# An Antibody on a Bacterial Acetyltransferase Domain: Worked Problems

## The starting pose

The target is a bacterial N-acetyltransferase domain-containing protein, shown here as what may be one domain of it. The poses, contacts and binding changes below are all computed, and no experiment has confirmed them.

Target: MEHAIAHQTDKSRYVLTVDGTEAGACYYVDAGDTREFNHTVIKDAFRGQGLSAPLIKAALDDARGVGKQVIASCSAVAHFIEKNPEYRDLLRPEGI

The binder is an antibody Fv, a heavy and a light variable domain. Numbers run sequentially along each chain as shown.

Starting design: VH: EVQLVQSGAEVKKPGESLKISCQAFGYDAIYDPLEWIRQMPGQGLEWIGLIFPHNSRTNYNENFKGQATLSADKSSSTAYLQWSSLKASDTAMYFCARLKIDVITRTITYYWGQGTMVTVSS VL: DVVMTQTPLSLPVTPGEPASISCTSGQSLLSSNGKTYLHWYLQKPGQSPKLLIYKNSNRESGVPDRFSGSGSGTDFTLKISRVEAEDVGVYFCSQDSGWGLTFGQGTKLEIK

The two are predicted to dock like this:
Amino acid sequence: MEHAIAHQTDKSRYVLTVDGTEAGACYYVDAGDTREFNHTVIKDAFRGQGLSAPLIKAALDDARGVGKQVIASCSAVAHFIEKNPEYRDLLRPEGI
Amino acid sequence: EVQLVQSGAEVKKPGESLKISCQAFGYDAIYDPLEWIRQMPGQGLEWIGLIFPHNSRTNYNENFKGQATLSADKSSSTAYLQWSSLKASDTAMYFCARLKIDVITRTITYYWGQGTMVTVSS
Amino acid sequence: DVVMTQTPLSLPVTPGEPASISCTSGQSLLSSNGKTYLHWYLQKPGQSPKLLIYKNSNRESGVPDRFSGSGSGTDFTLKISRVEAEDVGVYFCSQDSGWGLTFGQGTKLEIK
């Protein structure tokens, strides 16, 4: 099983593929230096395999790399940060 | 219960340096930022900066860049504010504060230290 | 940096009467998520500031319901419906966007 994550800037999302098939996506809205992650979905056929973690990690790593601060409106992203607190410094207080 | 305990009051002469500490008890918050704020006598609050102890990332008030240096020792849960070349106008109460963010419940809590009085006089 | 302006700077109040403090920001504090990151603190004499209201209108745990916050955009108000002797101190508004705090000048509330 091979998965890849691509950033589709034109659709404001990060997409996860598993063996070439779209398995999920993490959506955002940008405003200035802020990226608000507002929706994360893993398709039913791929649920229960822990695939949201690598998707969200890639999204947060990219946001850090391009200098964005994060608003974790999406519960999946918030739970990921709770479990991986080294990403806490990306959060803006206003994103709570 | 989270408690922030600051080092004791200091009397300094102009030109001397300062290093004061803020130690956290009851919660090891290396991932939550630790902030420093000062209050000159009879005046309002001035934010100095913050530090994330886990990676030493800092953000400073532009007015204090080059004067203030923040550091942290993760093993002792202690943060430090250093101030170079003190002036009489740096006489103030210096507070540390910790912003605790619960990303799940979406709540914000501030814990403040008791303050460290720093007096700079000739 | 966001400039925060408070009025009045001094507020003498008769016990049992209402009080109102205004805070104006130099730019909108409304976030893209529809929430407003404006906070109120009370600093009692000889003490550290303590959080009173967060995100415009949410009372911190243990804060009496006679305290309320309201407003939007750039104009915000802290109200005390019936002032009590224990409410004496300096009230500060603040904002904390972008990992930086800015404070208003403070409003000193006194019993007259």
């Amino acid at each position: 099983m091979e998965h890849a994550i691509a950033h589709q800037t034109d659709k404001s999302r990060y997409v996860l593929t598993v063996d070439g098939t779209e398995a999920g996506a993490c959506y955002y809205v940008d405003a200035g230096d802020t990226r608000e992650f507002n929706h994360t979905v893993i398709k039913d056929a791929f649920r229960g395999q822990g695939l949201s973690a690598p998707l969200i990690k890639a999204a947060l790593d990219d946001a850090r790399g391009v200098g964005k601060q994060v608003i974790a409106s999406c519960s999946a992203v918030a739970h990921f940060i709770e479990k991986n607190p080294e990403y806490r410094d990306l959060l803006r207080p206003e994103g709570i | 219960e989270v408690q922030l305990v600051q080092s004791g009051a200091e009397v300094k002469k102009p030109g001397e340096s300062l290093k004061i500490s803020c130690q956290a008890f009851g919660y090891d918050a290396i991932y939550d930022p630790l902030e420093w704020i000062r209050q000159m006598p009879g005046q309002g609050l001035e934010w100095i900066g913050l530090i994330f102890p886990h990676n030493s990332r800092t953000n400073y008030n532009e007015n204090f860049k080059g004067q203030a240096t923040l550091s942290a020792d993760k093993s002792s849960s202690t943060a430090y504010l250093q101030w170079s070349s003190l002036k009489a106008s740096d006489t103030a109460m210096y507070f540390c504060a910790r912003l605790k963010i619960d990303v799940i419940t979406r709540t914000i809590t501030y814990y403040w230290g008791q303050g460290t009085m720093v007096t700079v006089s000739s | 940096d966001v400039v925060m302006t408070q009025t009045p700077l001094s507020l003498p109040v008769t016990p049992g009467e209402p009080a109102s403090i205004s805070c104006t920001s130099g730019q909108s504090l409304l976030s893209s998520n529809g929430k407003t990151y404006l906070h109120w603190y009370l600093q009692k004499p000889g003490q550290s500031p303590k959080l009173l209201i967060y995100k415009n209108s949410n009372r911190e745990s243990g804060v009496p319901d006679r305290f309320s916050g309201s407003g939007s955009g750039t104009d915000f108000t802290l109200k005390i419906s019936r002032v009590e002797a224990e409410d004496v101190g300096v009230y500060f508004c603040s904002q904390d966007s972008g990992w930086g705090l800015t404070f208003g000048q403070g409003t000193k509330l006194e019993i007259k």

In the predicted pose, the heavy chain's first two loops sit on the target's helical surface. Heavy Y31 rests on P85 and E86, heavy D32 forms a salt bridge with R88, and heavy F52, H54, N55 and R57 gather around D89. Heavy CDR-H3 runs from A78, H79 and E82 toward I96, the target's last residue. The light chain covers the tail before it: Y37, D96 and W99 lie against P93 and its neighbors, while N33 and K55 hydrogen-bond to the backbone of E94 and I96. Some contacts come and go between models, so each candidate is compared with the current reference, the best design so far.

## Heavy CDR-H3 at the tail

Problem 1. Heavy I108, in CDR-H3, rests against target I96. The edit is heavy I108F. Does a broad aromatic ring suit this spot?

Solution. The candidate is predicted to bind better, so F108 is carried into the reference. The ring now lies against E94 instead of I96, while heavy I101 gains contact with L91 and a backbone hydrogen bond to R88. Some hydrogen bonds elsewhere disappear. A likely reason is that the larger nonpolar side chain covers more of the tail.

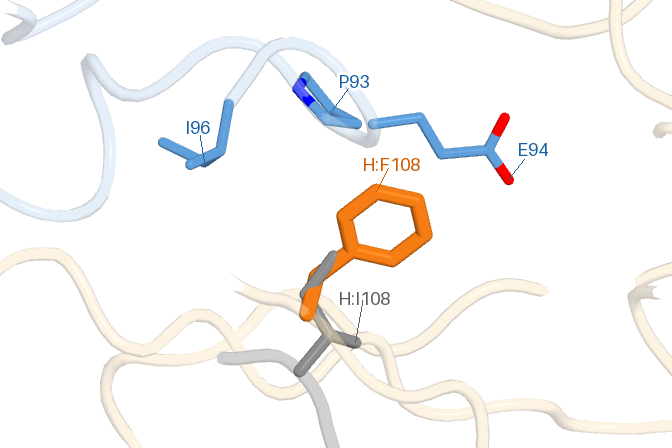
Heavy I108F near target P93, E94 and I96, with the old side chain gray, the new one orange and the target's residues blue. In every panel, a dashed line is a polar contact in that particular model; the discussion ignores those that don't recur across predictions.

## Light CDR-L3 at its rim

Problem 2. Three edits arrive together: heavy Y31W + light S32M + light S97G. Heavy Y31 touches P85, E86 and R88, light S32 hydrogen-bonds to the backbone of D30, and light S97 only grazes R92. What does the trio do?

Solution. It is disfavored by the calculation, and the reference stands. Heavy W31 keeps P85 and E86 but not R88, light M32 swaps its hydrogen bond for contact with A31, and light G97 has no lasting contact. Replacing a polar serine with a nonpolar methionine may contribute, but the edits cannot be separated.

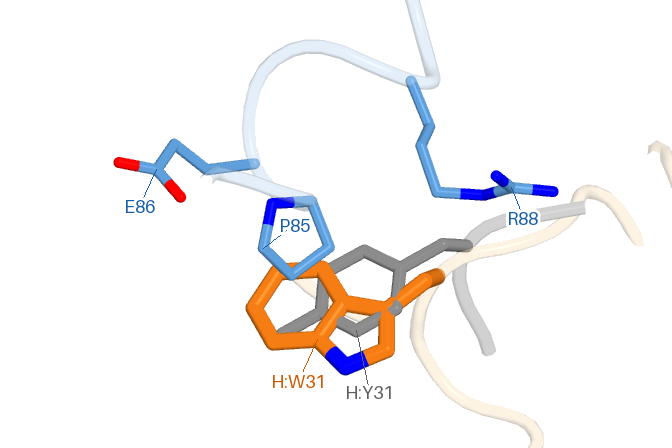
Heavy Y31W beside target P85, E86 and R88.

Problem 3. Now light position 97 changes alone, by the edit S97L. The serine has only its light touch on R92. Is a larger, nonpolar side chain useful here?

Solution. This is a poorer predicted binder, and S97 stays. L97 does reach E94, but heavy R57 loses its packing against D89, and heavy I101 loses both L91 and its hydrogen bond to R88. The local gain probably fails to repay those losses.

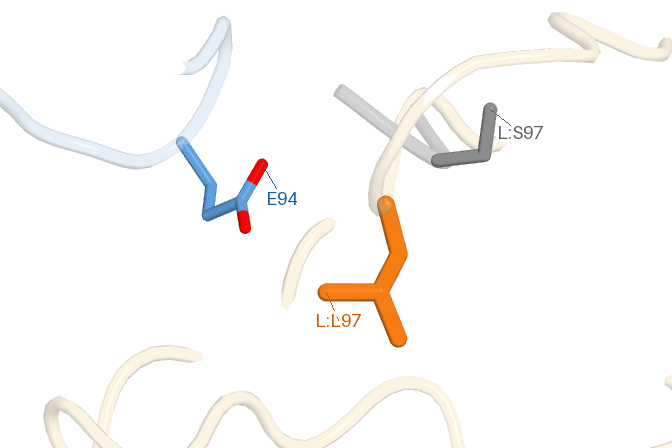
Light S97L near target E94, with the old binder laid onto the new pose.

Problem 4. The same serine, with the same faint contact to R92, is exchanged for the largest side chain in the edit light S97W. Does an aromatic ring find more to hold?

Solution. The calculation expects a weaker binder, and the reference is unchanged. W97 merely brushes R92 and E94. Two hydrogen bonds appear elsewhere, from heavy R106 to the backbone of A72 and from light S32 to E36, but heavy I101 again loses L91 and R88's hydrogen bond, and heavy V103 leaves E82. A bulky ring with so little contact probably brings little benefit.

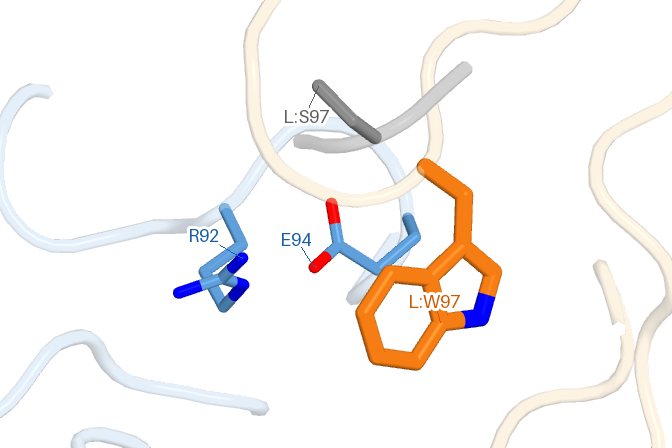
Light S97W near target R92 and E94, with the old binder laid onto the new pose.

## Heavy CDR-H3 from helix to tail

Problem 5. The edits are heavy F52D + heavy V103R + heavy Y110K. F52 rests on D89, V103 lies among A78, E82 and L91, and Y110 both touches and hydrogen-bonds to E94. Can charged side chains take over these places?

Solution. The candidate is predicted to bind much worse, and none of the edits is kept. The model does not settle on a reliable pose, so there are no new contacts to read. An acid at position 52 would face the acidic D89, which plausibly hurts, but the share of each edit is unknown.

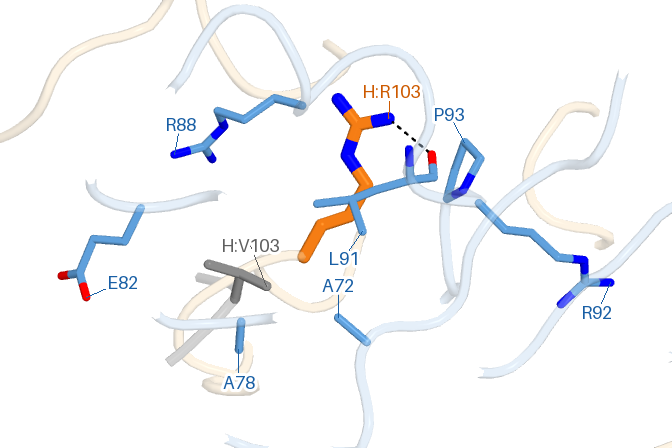
Heavy V103R in the region of target A72, A78, E82, R88, L91, R92 and P93.

Problem 6. Heavy R106 lies against S73 and I96. The edit heavy R106G removes its side chain entirely. How much does the arginine matter?

Solution. The edit is expected to hurt, so R106 remains. G106 only skims I96, and the whole pose shifts. Heavy H54 gains a hydrogen bond to the backbone of E86, but heavy I101 loses its contacts with L91 and R88's hydrogen bond. The likely cause is the lost reach of a long side chain.

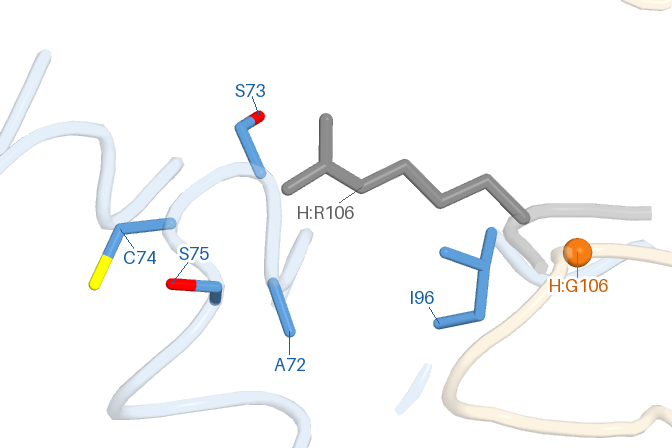
Heavy R106G near target A72, S73, C74, S75 and I96.

Problem 7. Heavy F108, carried forward from the first problem, rests against E94. The edit is heavy F108D. Will an acid do in place of the ring?

Solution. It is predicted to bind worse, and F108 stays. D108 grazes P93 and I96, the pose moves, and heavy Y110 loses both its packing and its hydrogen bond with E94. A small acid offers little nonpolar surface and sits poorly near an acidic glutamate, which probably explains the drop.

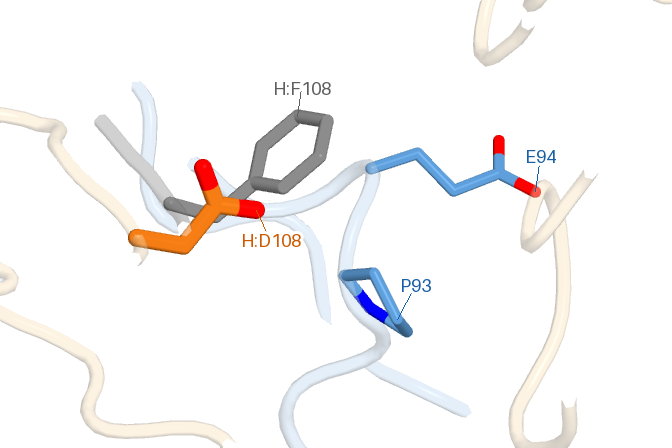
Heavy F108D near target P93 and E94.

## Where the two third loops meet the tail

Problem 8. Three edits come together: heavy F108L + light D96R + light S97L. F108 lies on E94. Light D96 also touches E94, an uncomfortable pairing of two acids, and its backbone hydrogen-bonds to R92. Light S97 grazes R92. What is the combined effect?

Solution. The trio is a better predicted binder, and all three edits enter the reference. R96 now rests on P93, L97 still only grazes R92, and L108 has no lasting contact. Light S32 gains a hydrogen bond to E36, though heavy I101 and I104 lose some contacts. Removing the acid beside E94 is a plausible benefit, but no candidate isolates it.

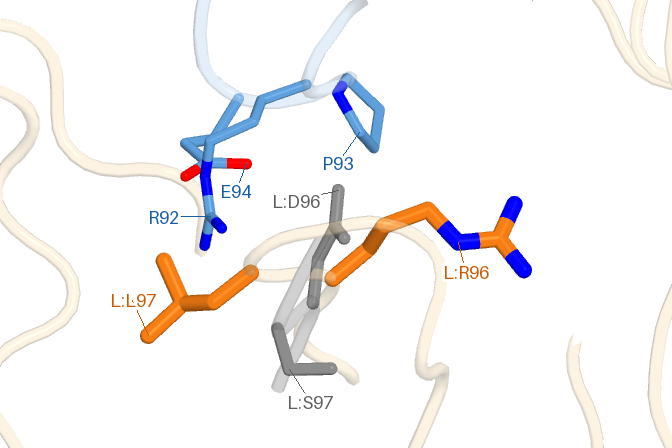
Light D96R and S97L near target R92, P93 and E94, with the old binder laid onto the new pose.

Problem 9. The edits are heavy I101V + heavy L108F + light G98E. I101 touches R88 and I96, L108 has no firm partner, and light G98 brushes R92 and P93. Does restoring the ring at 108 help in this company?

Solution. The calculation disfavors the candidate, so L108, I101 and G98 stay. F108 finds E94 again, and heavy R106 gains S73, but the shorter V101 keeps only I96 and loses R88. Light E98 comes close to D33, another acid, which may be unfavorable. The blame cannot be divided among the three.

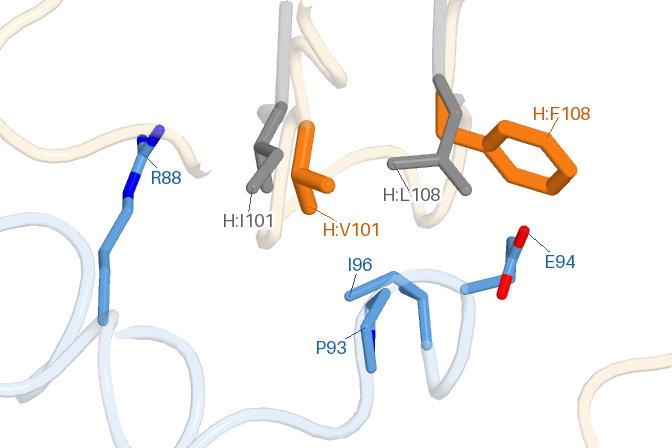
Heavy I101V and L108F near target R88, P93, E94 and I96.

Problem 10. The edits are heavy D102T + heavy V103A + light G100P. D102 grazes I96, V103 rests on A78 and E82, and light G100 touches nothing steadily. Can the loops tolerate these exchanges?

Solution. The candidate is expected to be a far weaker binder, and the reference is kept. A103 holds E82 but loses A78, while T102 and P100 make no lasting contact. The smaller alanine probably fills less of the space by the helix, though its part in the large drop is not isolated.

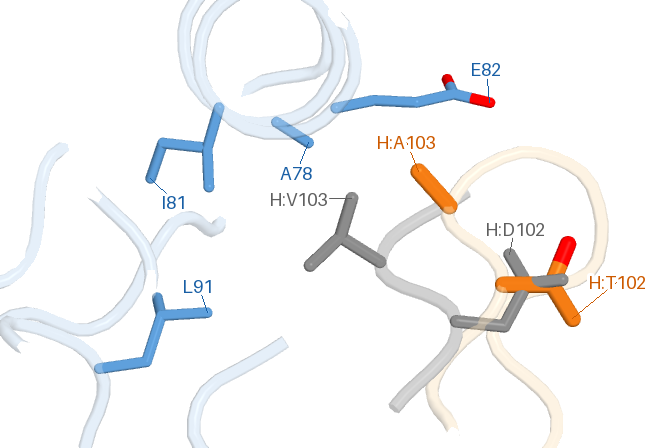
Heavy V103A and D102T near target A78, I81, E82 and L91.

Problem 11. Light W99 lies against L91 and P93. The edit is light W99L, nonpolar for nonpolar but without the rings. Is greasiness enough?

Solution. The edit is predicted to bind worse, and W99 stays. L99 keeps P93 but trades L91 for the polar Q69. New contacts elsewhere, such as heavy V103 on I96 and heavy R106 on S73, do not rescue it. The loss of broad aromatic surface is a likely reason.

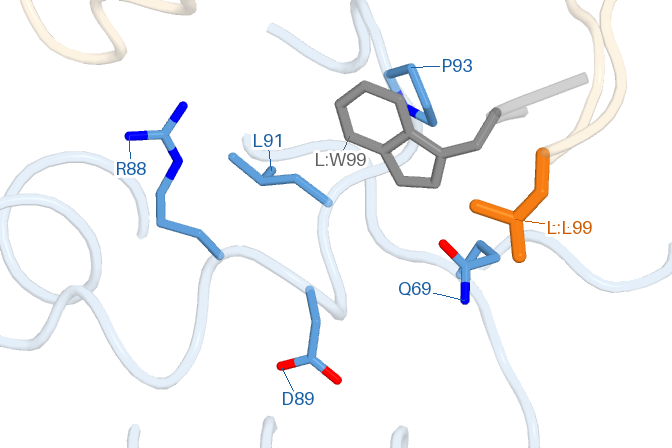
Light W99L near target Q69, R88, D89, L91 and P93.

Problem 12. Light G98, which brushes R92 and P93, now takes the edit G98E by itself. Could an acid profit from the nearby arginine?

Solution. It is a poorer predicted binder, and the glycine remains. E98 makes only slight contact with Q69 and R92, and light S32 loses its hydrogen bond to E36. Opposite charges alone would suggest a gain, so the contacts leave the result only partly explained.

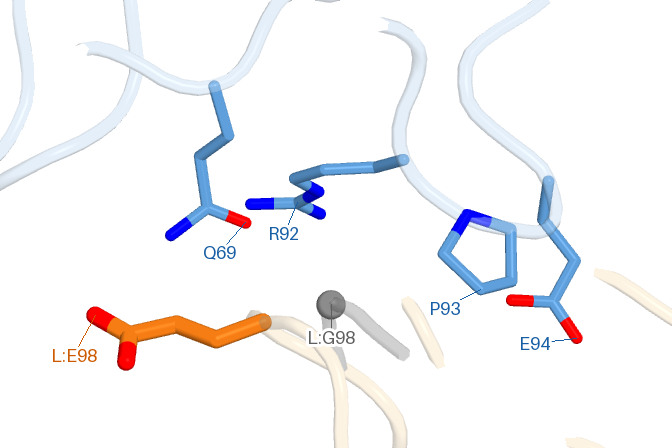
Light G98E near target Q69, R92, P93 and E94.

## From CDR-H1 back to the tail

Problem 13. Heavy Y31 rests on P85 and E86. The edit is heavy Y31N. Can a small polar side chain hold this part of the helix surface?

Solution. The answer from the calculation is a large loss in predicted binding, and Y31 stays. N31 still meets P85 but no longer E86. Asparagine is smaller and has no ring, so it probably covers too little of this surface.

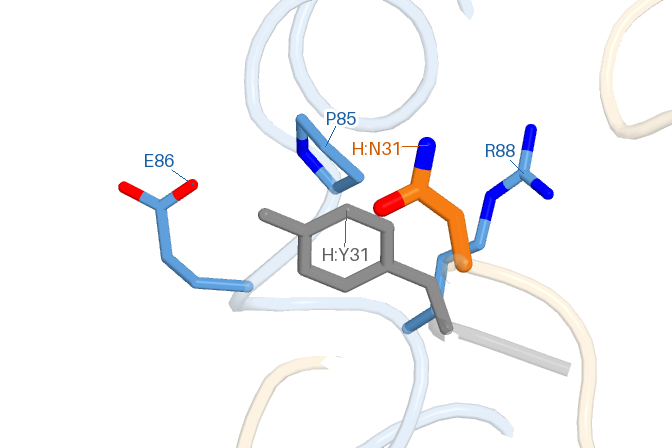
Heavy Y31N near target P85, E86 and R88.

Problem 14. Light G98 still only brushes R92 and P93. The edit G98Y offers a large aromatic side chain instead. Does it find a partner?

Solution. It is strongly disfavored by the calculation, and G98 is retained. Y98 grazes R92 and loses P93. Bulk that earns so little contact may simply crowd the loop, an inference that would also suit the glutamate tried here.

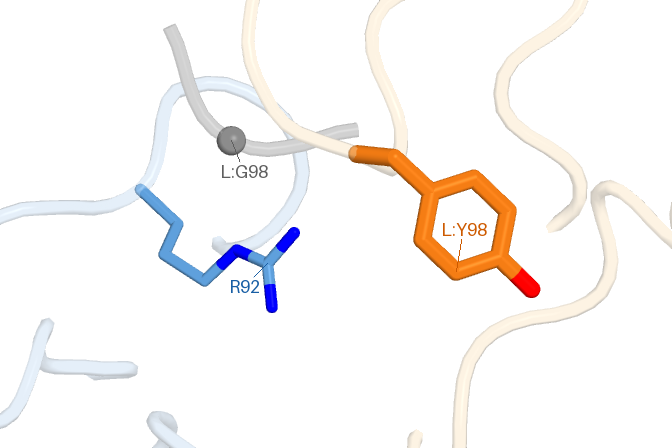
Light G98Y near target R92, with the old binder laid onto the new pose.

Problem 15. Heavy T107 merely grazes I96. The edit is heavy T107R, a long, positively charged side chain. What changes?

Solution. The candidate is predicted to bind better, and R107 joins the reference. Yet R107 itself still only grazes I96. The gains lie nearby: heavy V103 reaches I81, heavy I104 regains A78, and light S31 meets E94. Why the edit should cause them is not clear from the contacts.

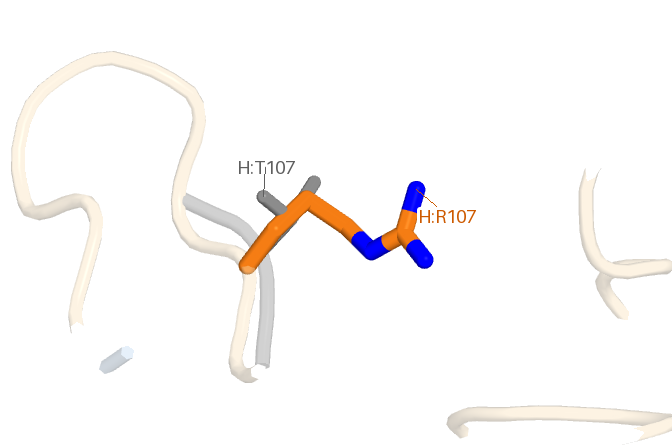
Heavy T107R, with no target residue close enough to be drawn.

Problem 16. Heavy I101 lies against R88. The edit heavy I101L keeps the size and nonpolar character but moves the branch. Does that matter?

Solution. It is expected to hurt, so I101 stays. L101 turns to I96, and although heavy F52 picks up R88, heavy H54 loses E86, V103 loses I81 and I104 loses A78. With polarity unchanged, side-chain shape is the likelier cause.

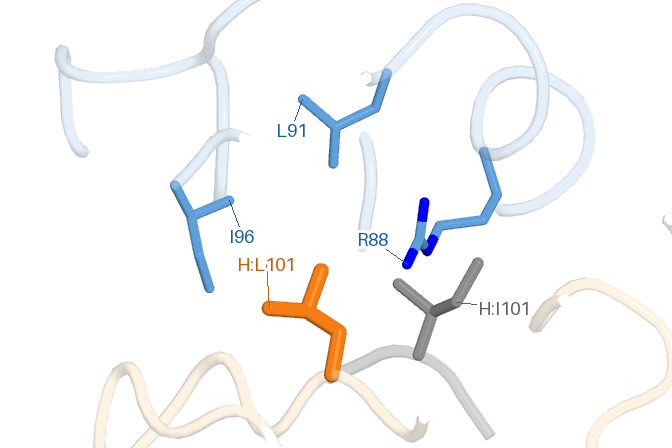
Heavy I101L near target R88, L91 and I96.

Problem 17. Light K55 hydrogen-bonds to the backbone of I96. The edit is light K55H. Can a shorter, ring-shaped side chain replace the lysine?

Solution. The edit is predicted to bind worse, and K55 remains. H55 only skims E94, and the hydrogen bond to I96 is gone. Heavy R106 also loses one to the backbone of G95, while heavy I101 gains I96. Histidine's shorter reach is a plausible reason.

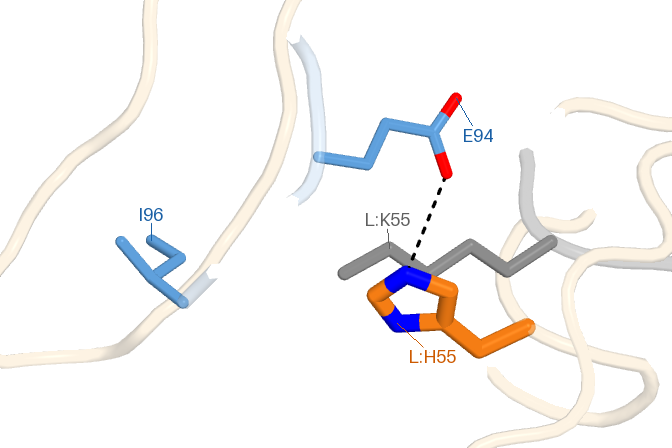
Light K55H near target E94 and I96.

## The best design

The best design is the reference from Problem 15, with heavy L108 and R107 and light R96 and L97. It is predicted to bind far better than the start.

Final design: VH: EVQLVQSGAEVKKPGESLKISCQAFGYDAIYDPLEWIRQMPGQGLEWIGLIFPHNSRTNYNENFKGQATLSADKSSSTAYLQWSSLKASDTAMYFCARLKIDVITRRLTYYWGQGTMVTVSS VL: DVVMTQTPLSLPVTPGEPASISCTSGQSLLSSNGKTYLHWYLQKPGQSPKLLIYKNSNRESGVPDRFSGSGSGTDFTLKISRVEAEDVGVYFCSQRLGWGLTFGQGTKLEIK

In its confident predicted pose, heavy L108 rests on I96, and light L97 lies on E94 with a backbone hydrogen bond to it.

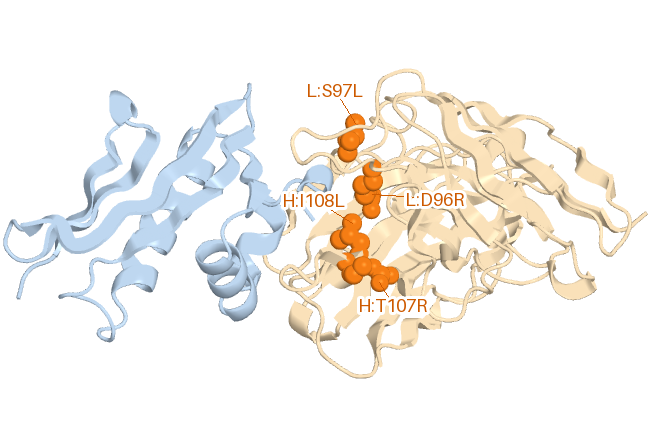
The whole final complex, target pale blue and binder pale orange, with the side chains that differ from the start as orange spheres.

## What this target wants from a binder

On the helix surface, the predictions favor tyrosine at heavy 31, over P85 and E86; asparagine costs much, and tryptophan was tried only in company. Around D89 and R88, the final model relies on heavy D32, N55 and R57 for polar and charged contacts. Heavy 103 appears to want a nonpolar side chain of valine's size, since arginine and alanine both appear in badly failing groups. Isoleucine is favored at heavy 101, while R106 earns its place by reach.

At the tail, the predictions favor nonpolar bulk at heavy 108 and disfavor an acid; leucine's edge over phenylalanine was never isolated. They also favor a broad aromatic at light 99 and lysine at light 55. Light 97 depends on context: leucine hurts alone but belongs to a favored trio with light R96. Avoid side chains at light 98, and be wary of adding acids near D89 and E94. Arginine at heavy 107 is favored, for reasons the contacts leave open.